Q: What surface does this antibody Fv cover on its target, a helix-turn-helix transcriptional regulator from Cenarchaeum?

Target: MSRSISLLQLLKYDTTQKILVALADAESRALLLATIKDEKSAAELSEELHIPLSSVYKKLSTLVDLALMEVTRIDVEPRGRKKFKLYKSRIAKAEIRIEGSKPETILELAPN

Starting Fv: VH: QITLKESGPTLVKPTQTLTLTCTVSGFSVTSFGVHWIRQPPGKALEWLGVISFRGNKAYNAAFMSRLTITKDNSKNQVVLTMNNMDPVDTATYYCARMEFVKGYLPYWGQGTLVTVSS VL: DIQMTQSPSSLSASVGDRVTITCKASQDISDDFAWYQQKPGKAPKLLIYDASKRHTGVPDRFSGSGYGTDFTFTISSLQPEDIATYFCQQRDIFPYTFGQGTKLEIK

The predicted pose of the binder on its target:
Amino acid sequence: MSRSISLLQLLKYDTTQKILVALADAESRALLLATIKDEKSAAELSEELHIPLSSVYKKLSTLVDLALMEVTRIDVEPRGRKKFKLYKSRIAKAEIRIEGSKPETILELAPN
Amino acid sequence: QITLKESGPTLVKPTQTLTLTCTVSGFSVTSFGVHWIRQPPGKALEWLGVISFRGNKAYNAAFMSRLTITKDNSKNQVVLTMNNMDPVDTATYYCARMEFVKGYLPYWGQGTLVTVSS
Amino acid sequence: DIQMTQSPSSLSASVGDRVTITCKASQDISDDFAWYQQKPGKAPKLLIYDASKRHTGVPDRFSGSGYGTDFTFTISSLQPEDIATYFCQQRDIFPYTFGQGTKLEIK
């Protein structure tokens, strides 16, 4: 009846759930896939993937918070006065397994 | 260890072109942007421009007509060229590496004093 | 361009004193703001970034605060090695611009 779940296991479960929710989002998966090979700006991703820029910023922020994406560096606007961030996927592969012989969903991430 | 070092002439005659080289180590100019800043004796720092890791450039409009920043990735060097030097351009010239994400300047070269006089 | 106006231009204080320097930006720069220390013949040293965060290795006696246009730098207890000129800087837009500096001397 009562499961012995430590605070550490609850924190791990919460993180796994947040990653699964993020990966369920098609636009978030597209952002990850588009940045496996090359780092890209939010503007480049918005244009390339046809995702509104505000949504790209929000999703990139979530992916960075979950350590699925990273800011690799900043760049300078040509002829401009501002700087902008470049993003790259931290993962190359994600696998989700549900097995009747296991008590929990297994999420495996391969680094990029 | 991250270092930057400015090198070039210390005395330049009016109207001549100044060329300064920033040689860096501990990082690649293909990974980080480098800024040029100068300081006239007893005066405030003046930002001159930046070249980014990909080669994008921004210049201070006050100097843009006579200022060029380039880099040589294979030598890990950034080069400042400033045409038509004038005695008011006498200053210590610094190169600095921008901080990775936010663009602050924690790493500076020692600076080189360039005097412009006849 | 964003002007950074620093006050005072010079300051004399005793060891152990609390020292306060202010800087005003000509427009809202949020917290895109830094403080530097510069000793004679040396390059500037970054002390405070994001208006209030100490750079690595900077002693706790140095602090900063502010947001928008008005920024304050404080040395809580002045030490002999703190003799220097202090500059504020904005990094919101290019050109990066600096305050004219505050020369700090020990009485």

A: Mainly strands and the loop between them. Every structure and outcome here is computed, with a model's assessment of the predicted interface standing in for an assay. HC and LC mark the antibody's heavy and light chains, each numbered sequentially.

Q: What happens with LC Ile93 to Val plus LC Phe94 to Ser?

A: LC Ile93 rests against target Arg81; LC Phe94 contacts target Val76, Arg81 and Lys83. The candidate scores below its parent, the best design so far. No reliable pose emerges, though smaller side chains plausibly sacrifice packing.

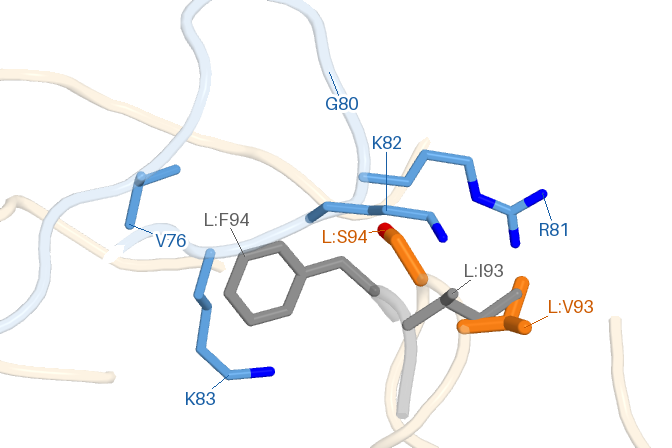
LC Ile93 to Val and Phe94 to Ser, overlaid on the parent's pose near target Arg81, with old side chains gray, new ones orange and target residues blue. Dashes in these pictures mark polar contacts in a single prediction; a bond that most other predictions lack is treated as absent in the text.

Q: And HC Phe53 to Leu with LC Asp92 to Glu?

A: The ring lies against target Arg73, Asp75 and Leu86, while the aspartate grazes target Lys83. This is a predicted loss, with no dependable structure and no way to apportion blame.

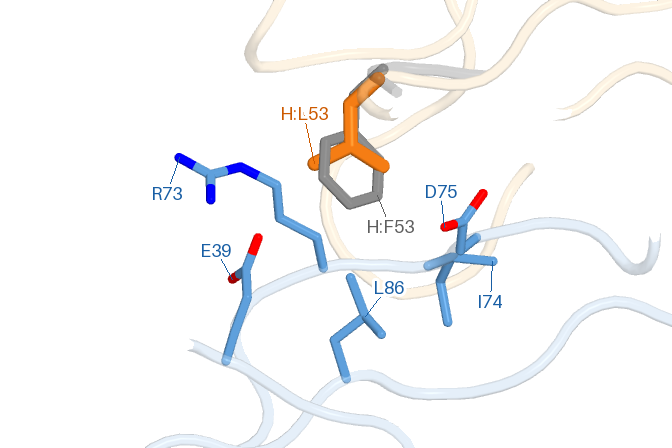
HC Phe53 to Leu near target Arg73, Asp75 and Leu86.

Q: What about HC Phe53 to Arg and HC Phe100 to Arg?

A: This also replaces a second ring, which contacts target Thr72 and Arg73. The pair is predicted to destabilize the complex. Its placement is uncertain, but target Arg73 might repel the added charges.

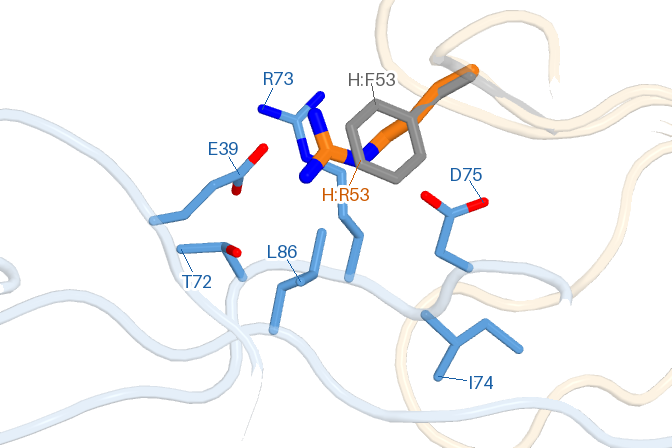
HC Phe53 to Arg, overlaid on the parent's pose near target Arg73.

Q: HC Phe53 to Tyr with LC Pro95 to Leu?

A: Besides the ring against target Leu86, this changes a proline that brushes target Arg81. It scores below the parent, without a trustworthy pose. Either the added hydroxyl or an altered loop shape could be responsible.

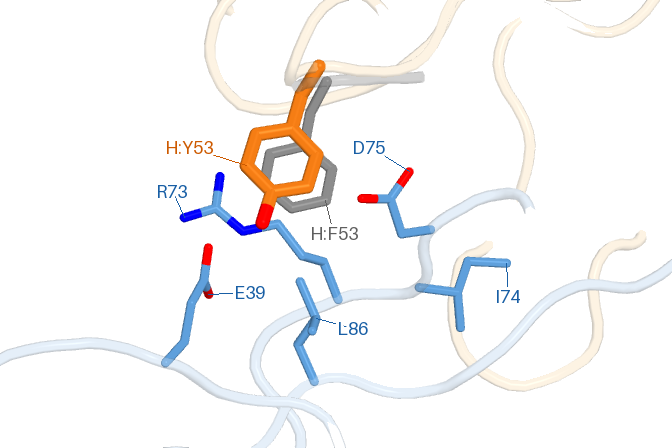
HC Phe53 to Tyr, overlaid on the parent's pose near target Asp75 and Leu86.

Q: How about HC Phe53 to Trp with LC Arg91 to Trp?

A: The same ring changes, alongside an arginine whose backbone hydrogen-bonds to target Lys83, a nearby like charge. The result is a predicted loss. New contacts are unclear; excess bulk is one possibility.

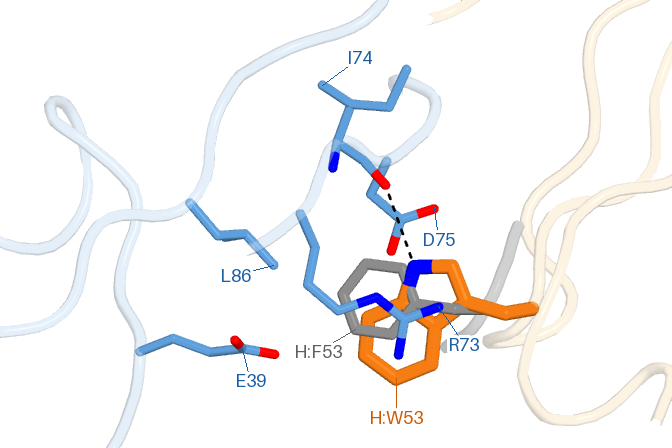
HC Phe53 to Trp beside target Arg73 and Leu86.

Q: What does HC Val101 to Ile do?

A: The valine sits against target Val71. The mutation brings a predicted gain and is carried forward. Isoleucine only skims target Val71, Thr72 and Ile74, so the contacts do not explain the improvement.

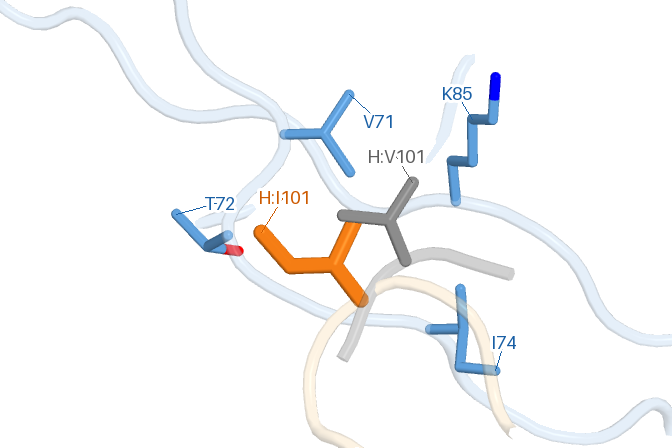
HC Val101 to Ile near target Val71, Thr72 and Ile74.

Q: And LC Phe94 to Leu?

A: This phenylalanine meets target Val76, Arg81 and Lys83, with backbone hydrogen bonds to Arg81. The candidate scores far below the parent and cannot be placed reliably. Leucine is also hydrophobic, so the ring's broad, flat shape probably matters.

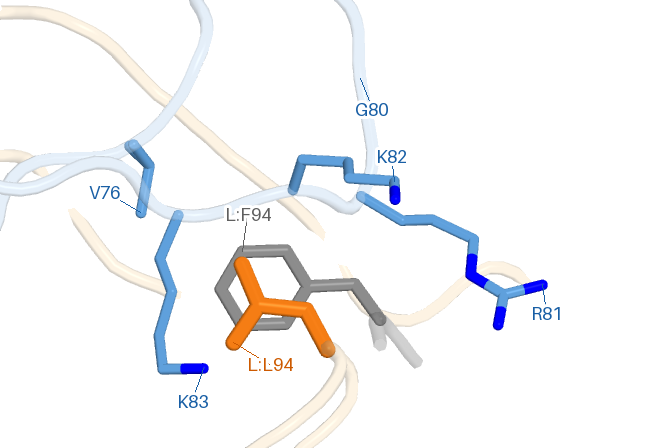
LC Phe94 to Leu beside target Val76, Arg81 and Lys83.

Q: HC Ala58 to Gln together with HC Ile101 to Gln?

A: Both make glancing contacts, the alanine with target Val76 and Gly80, the isoleucine around target Val71. The pair gives a predicted loss, and no convincing pose explains it.

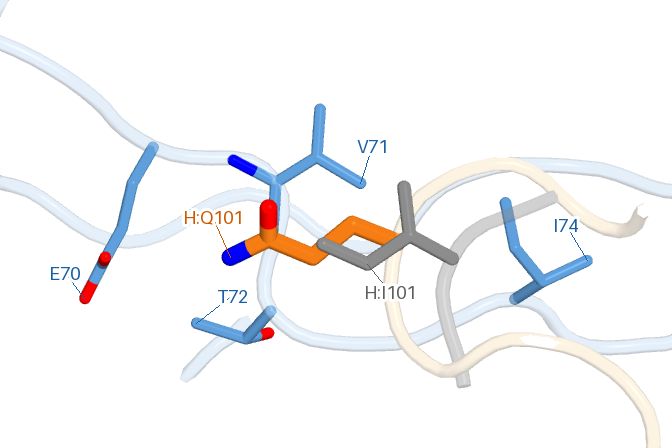
HC Ile101 to Gln near target Val71 and Thr72.

Q: What about HC Phe53 to Lys?

A: Here the ring against target Arg73, Asp75 and Leu86 is the only thing replaced. The predicted loss is large. The geometry is unresolved, but lysine likely gives up aromatic packing while bringing positive charge near target Arg73.

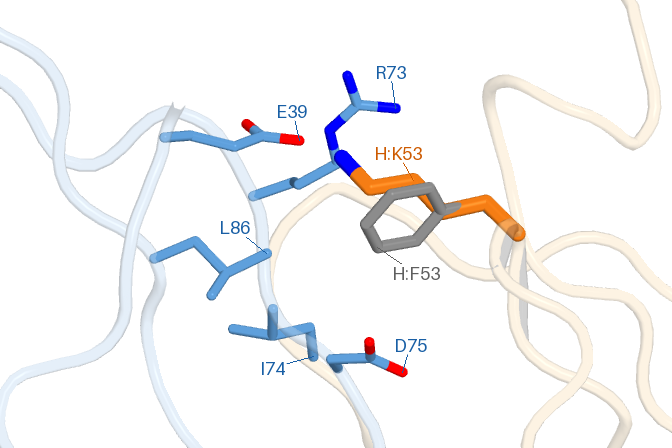
HC Phe53 to Lys, overlaid on the parent's pose near target Arg73 and Asp75.

Q: How does HC Asn56 to Met fare?

A: The asparagine hydrogen-bonds to target Asp75 and the Val76 backbone, and touches target Pro78. Methionine is predicted to destabilize the complex severely. There is no reliable pose, but losing the amide's hydrogen bonds is a reasonable explanation.

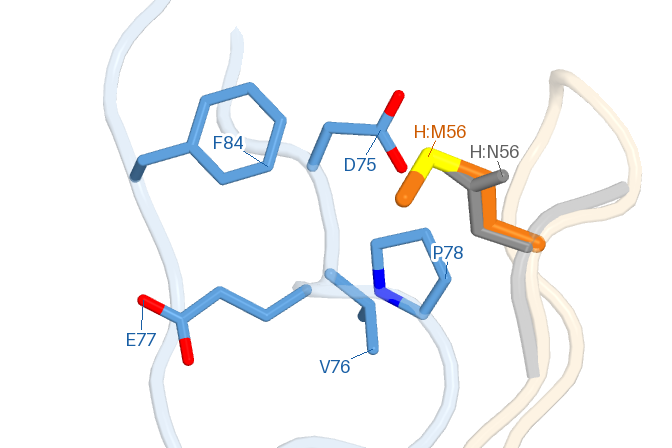
HC Asn56 to Met, overlaid on the parent's pose near target Asp75, Val76 and Pro78.

Q: And HC Ser31 to Asp with HC Ala58 to Asn?

A: The serine's backbone hydrogen-bonds to target Arg73; the alanine grazes target Val76 and Gly80. This candidate scores above the parent and replaces it. HC Asp31 forms a salt bridge with target Arg73, and HC Asn58 hydrogen-bonds to the target backbone at Glu77 and Gly80. Either could drive the gain.

Other contacts shift too. LC Asp92 gains a salt bridge to target Lys82, HC Asn56 trades its contacts with target Val76 for packing against Asp75, and HC Lys57 loses a backbone hydrogen bond to target Arg79.

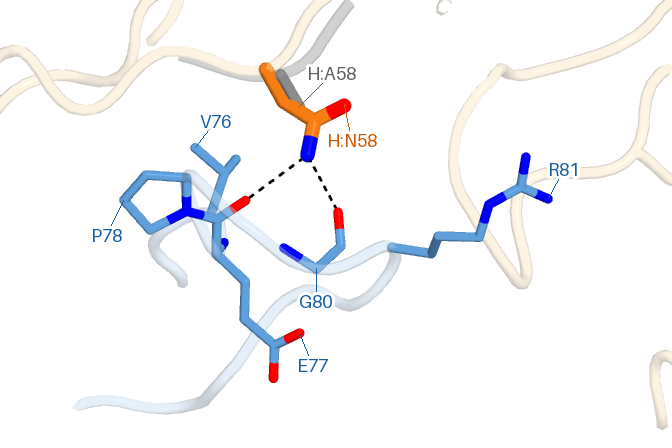
HC Ala58 to Asn beside target Glu77 and Gly80.

Q: What about LC Arg91 to Asn and LC Ile93 to Leu?

A: In this parent, the arginine's backbone bonds to target Lys83, and the isoleucine contacts target Arg81 and Lys82. The pair is predicted to stabilize the complex, so both stay. Those contacts persist, though LC Asp92 loses its salt bridge. Less positive charge beside this basic stretch may help, but neither mutation is isolated.

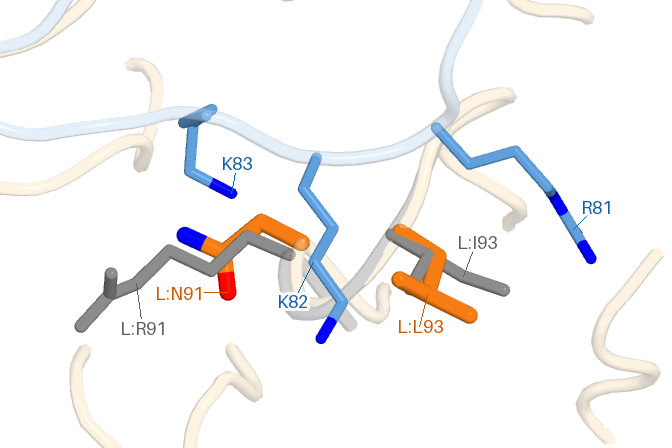
LC Arg91 to Asn and Ile93 to Leu near target Arg81, Lys82 and Lys83.

Q: HC Ser52 to Ile with HC Glu99 to Arg?

A: The serine hydrogen-bonds to target Asp75 and nestles against Val76; the glutamate brushes target Ile74. The candidate scores far below the parent, its pose uncertain. A lost hydroxyl, crowding or the charge reversal could each contribute.

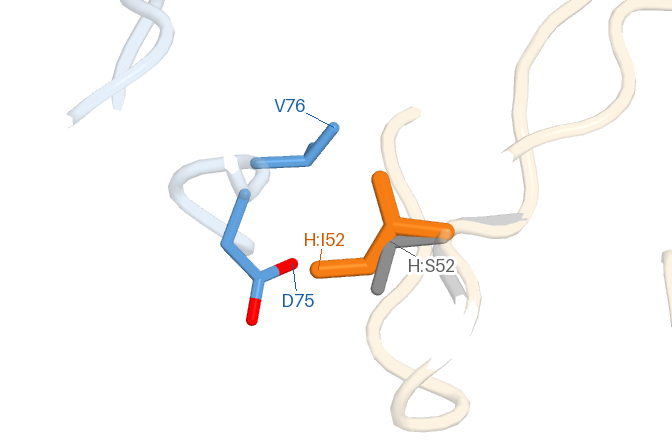
HC Ser52 to Ile, overlaid on the parent's pose near target Asp75 and Val76.

Q: And HC Ser52 to Leu with HC Phe53 to Asn?

A: Both original residues contact target Asp75. A large predicted loss follows, with no dependable structure. Removing a hydrogen bond and the neighboring ring together may undo this patch.

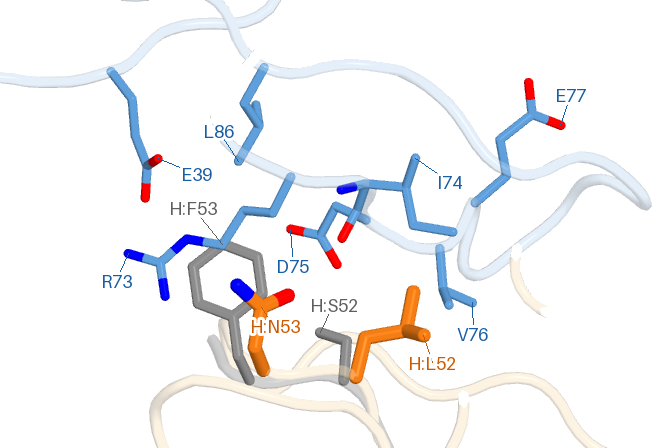
HC Ser52 to Leu and Phe53 to Asn, overlaid on the parent's pose around target Asp75.

Q: What does HC Phe100 to Asp do?

A: The phenylalanine lies against target Thr72 and Arg73, and its backbone pairs with that of target Ile74. The mutation yields a predicted gain and is kept. The packing disappears while the backbone hydrogen bond survives. Negative charge may suit nearby target Arg73, although no salt bridge appears.

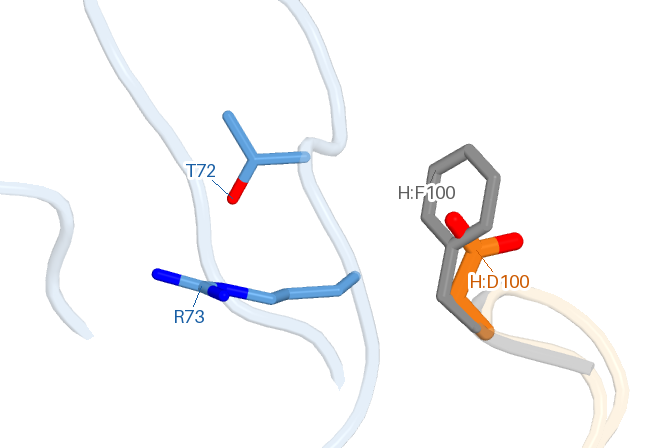
HC Phe100 to Asp beside target Thr72 and Arg73.

Q: Which design comes out best overall?

A: The one carrying HC Asp31, Asn58, Asp100 and Ile101 with LC Asn91 and Leu93. It scores far above the start, and its interface is predicted with moderate confidence.

Final Fv: VH: QITLKESGPTLVKPTQTLTLTCTVSGFSVTDFGVHWIRQPPGKALEWLGVISFRGNKNYNAAFMSRLTITKDNSKNQVVLTMNNMDPVDTATYYCARMEDIKGYLPYWGQGTLVTVSS VL: DIQMTQSPSSLSASVGDRVTITCKASQDISDDFAWYQQKPGKAPKLLIYDASKRHTGVPDRFSGSGYGTDFTFTISSLQPEDIATYFCQQNDLFPYTFGQGTKLEIK

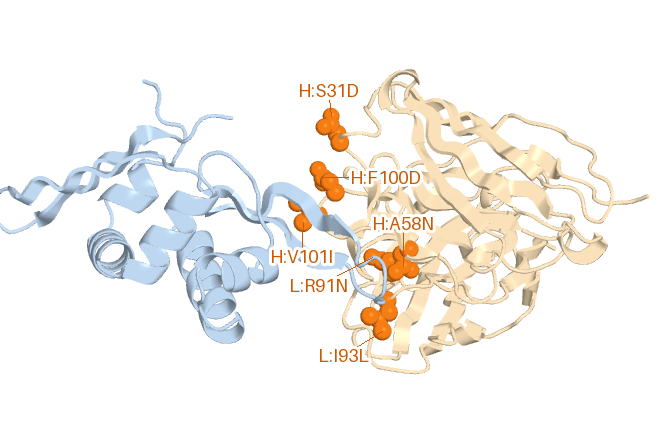
The whole final complex, with the target pale blue, the binder pale orange and mutated side chains as orange spheres.

Q: So what does this target want from a binder?

A: The predictions favor polar partners around target Asp75: small hydrogen-bonding HC Ser52 and Asn56, plus a salt bridge from HC Arg54. They favor phenylalanine at HC 53 and LC 94, while hydrophobic HC Val50 and Met98 cover target Val76 and Ile74, respectively. HC Asn58 reaches the target loop's backbone, and LC Leu93 lies along target Arg81 and Lys82. HC 100 and LC 91 bond through their backbones and accept smaller polar side chains.

A less positive binder seems to suit the target's basic residues, though the HC Asp31 salt bridge is not among the final design's main contacts. The predictions argue against replacing either key phenylalanine, adding positive charge near target Arg73, or trading the hydrogen bonds to target Asp75 for hydrophobic bulk.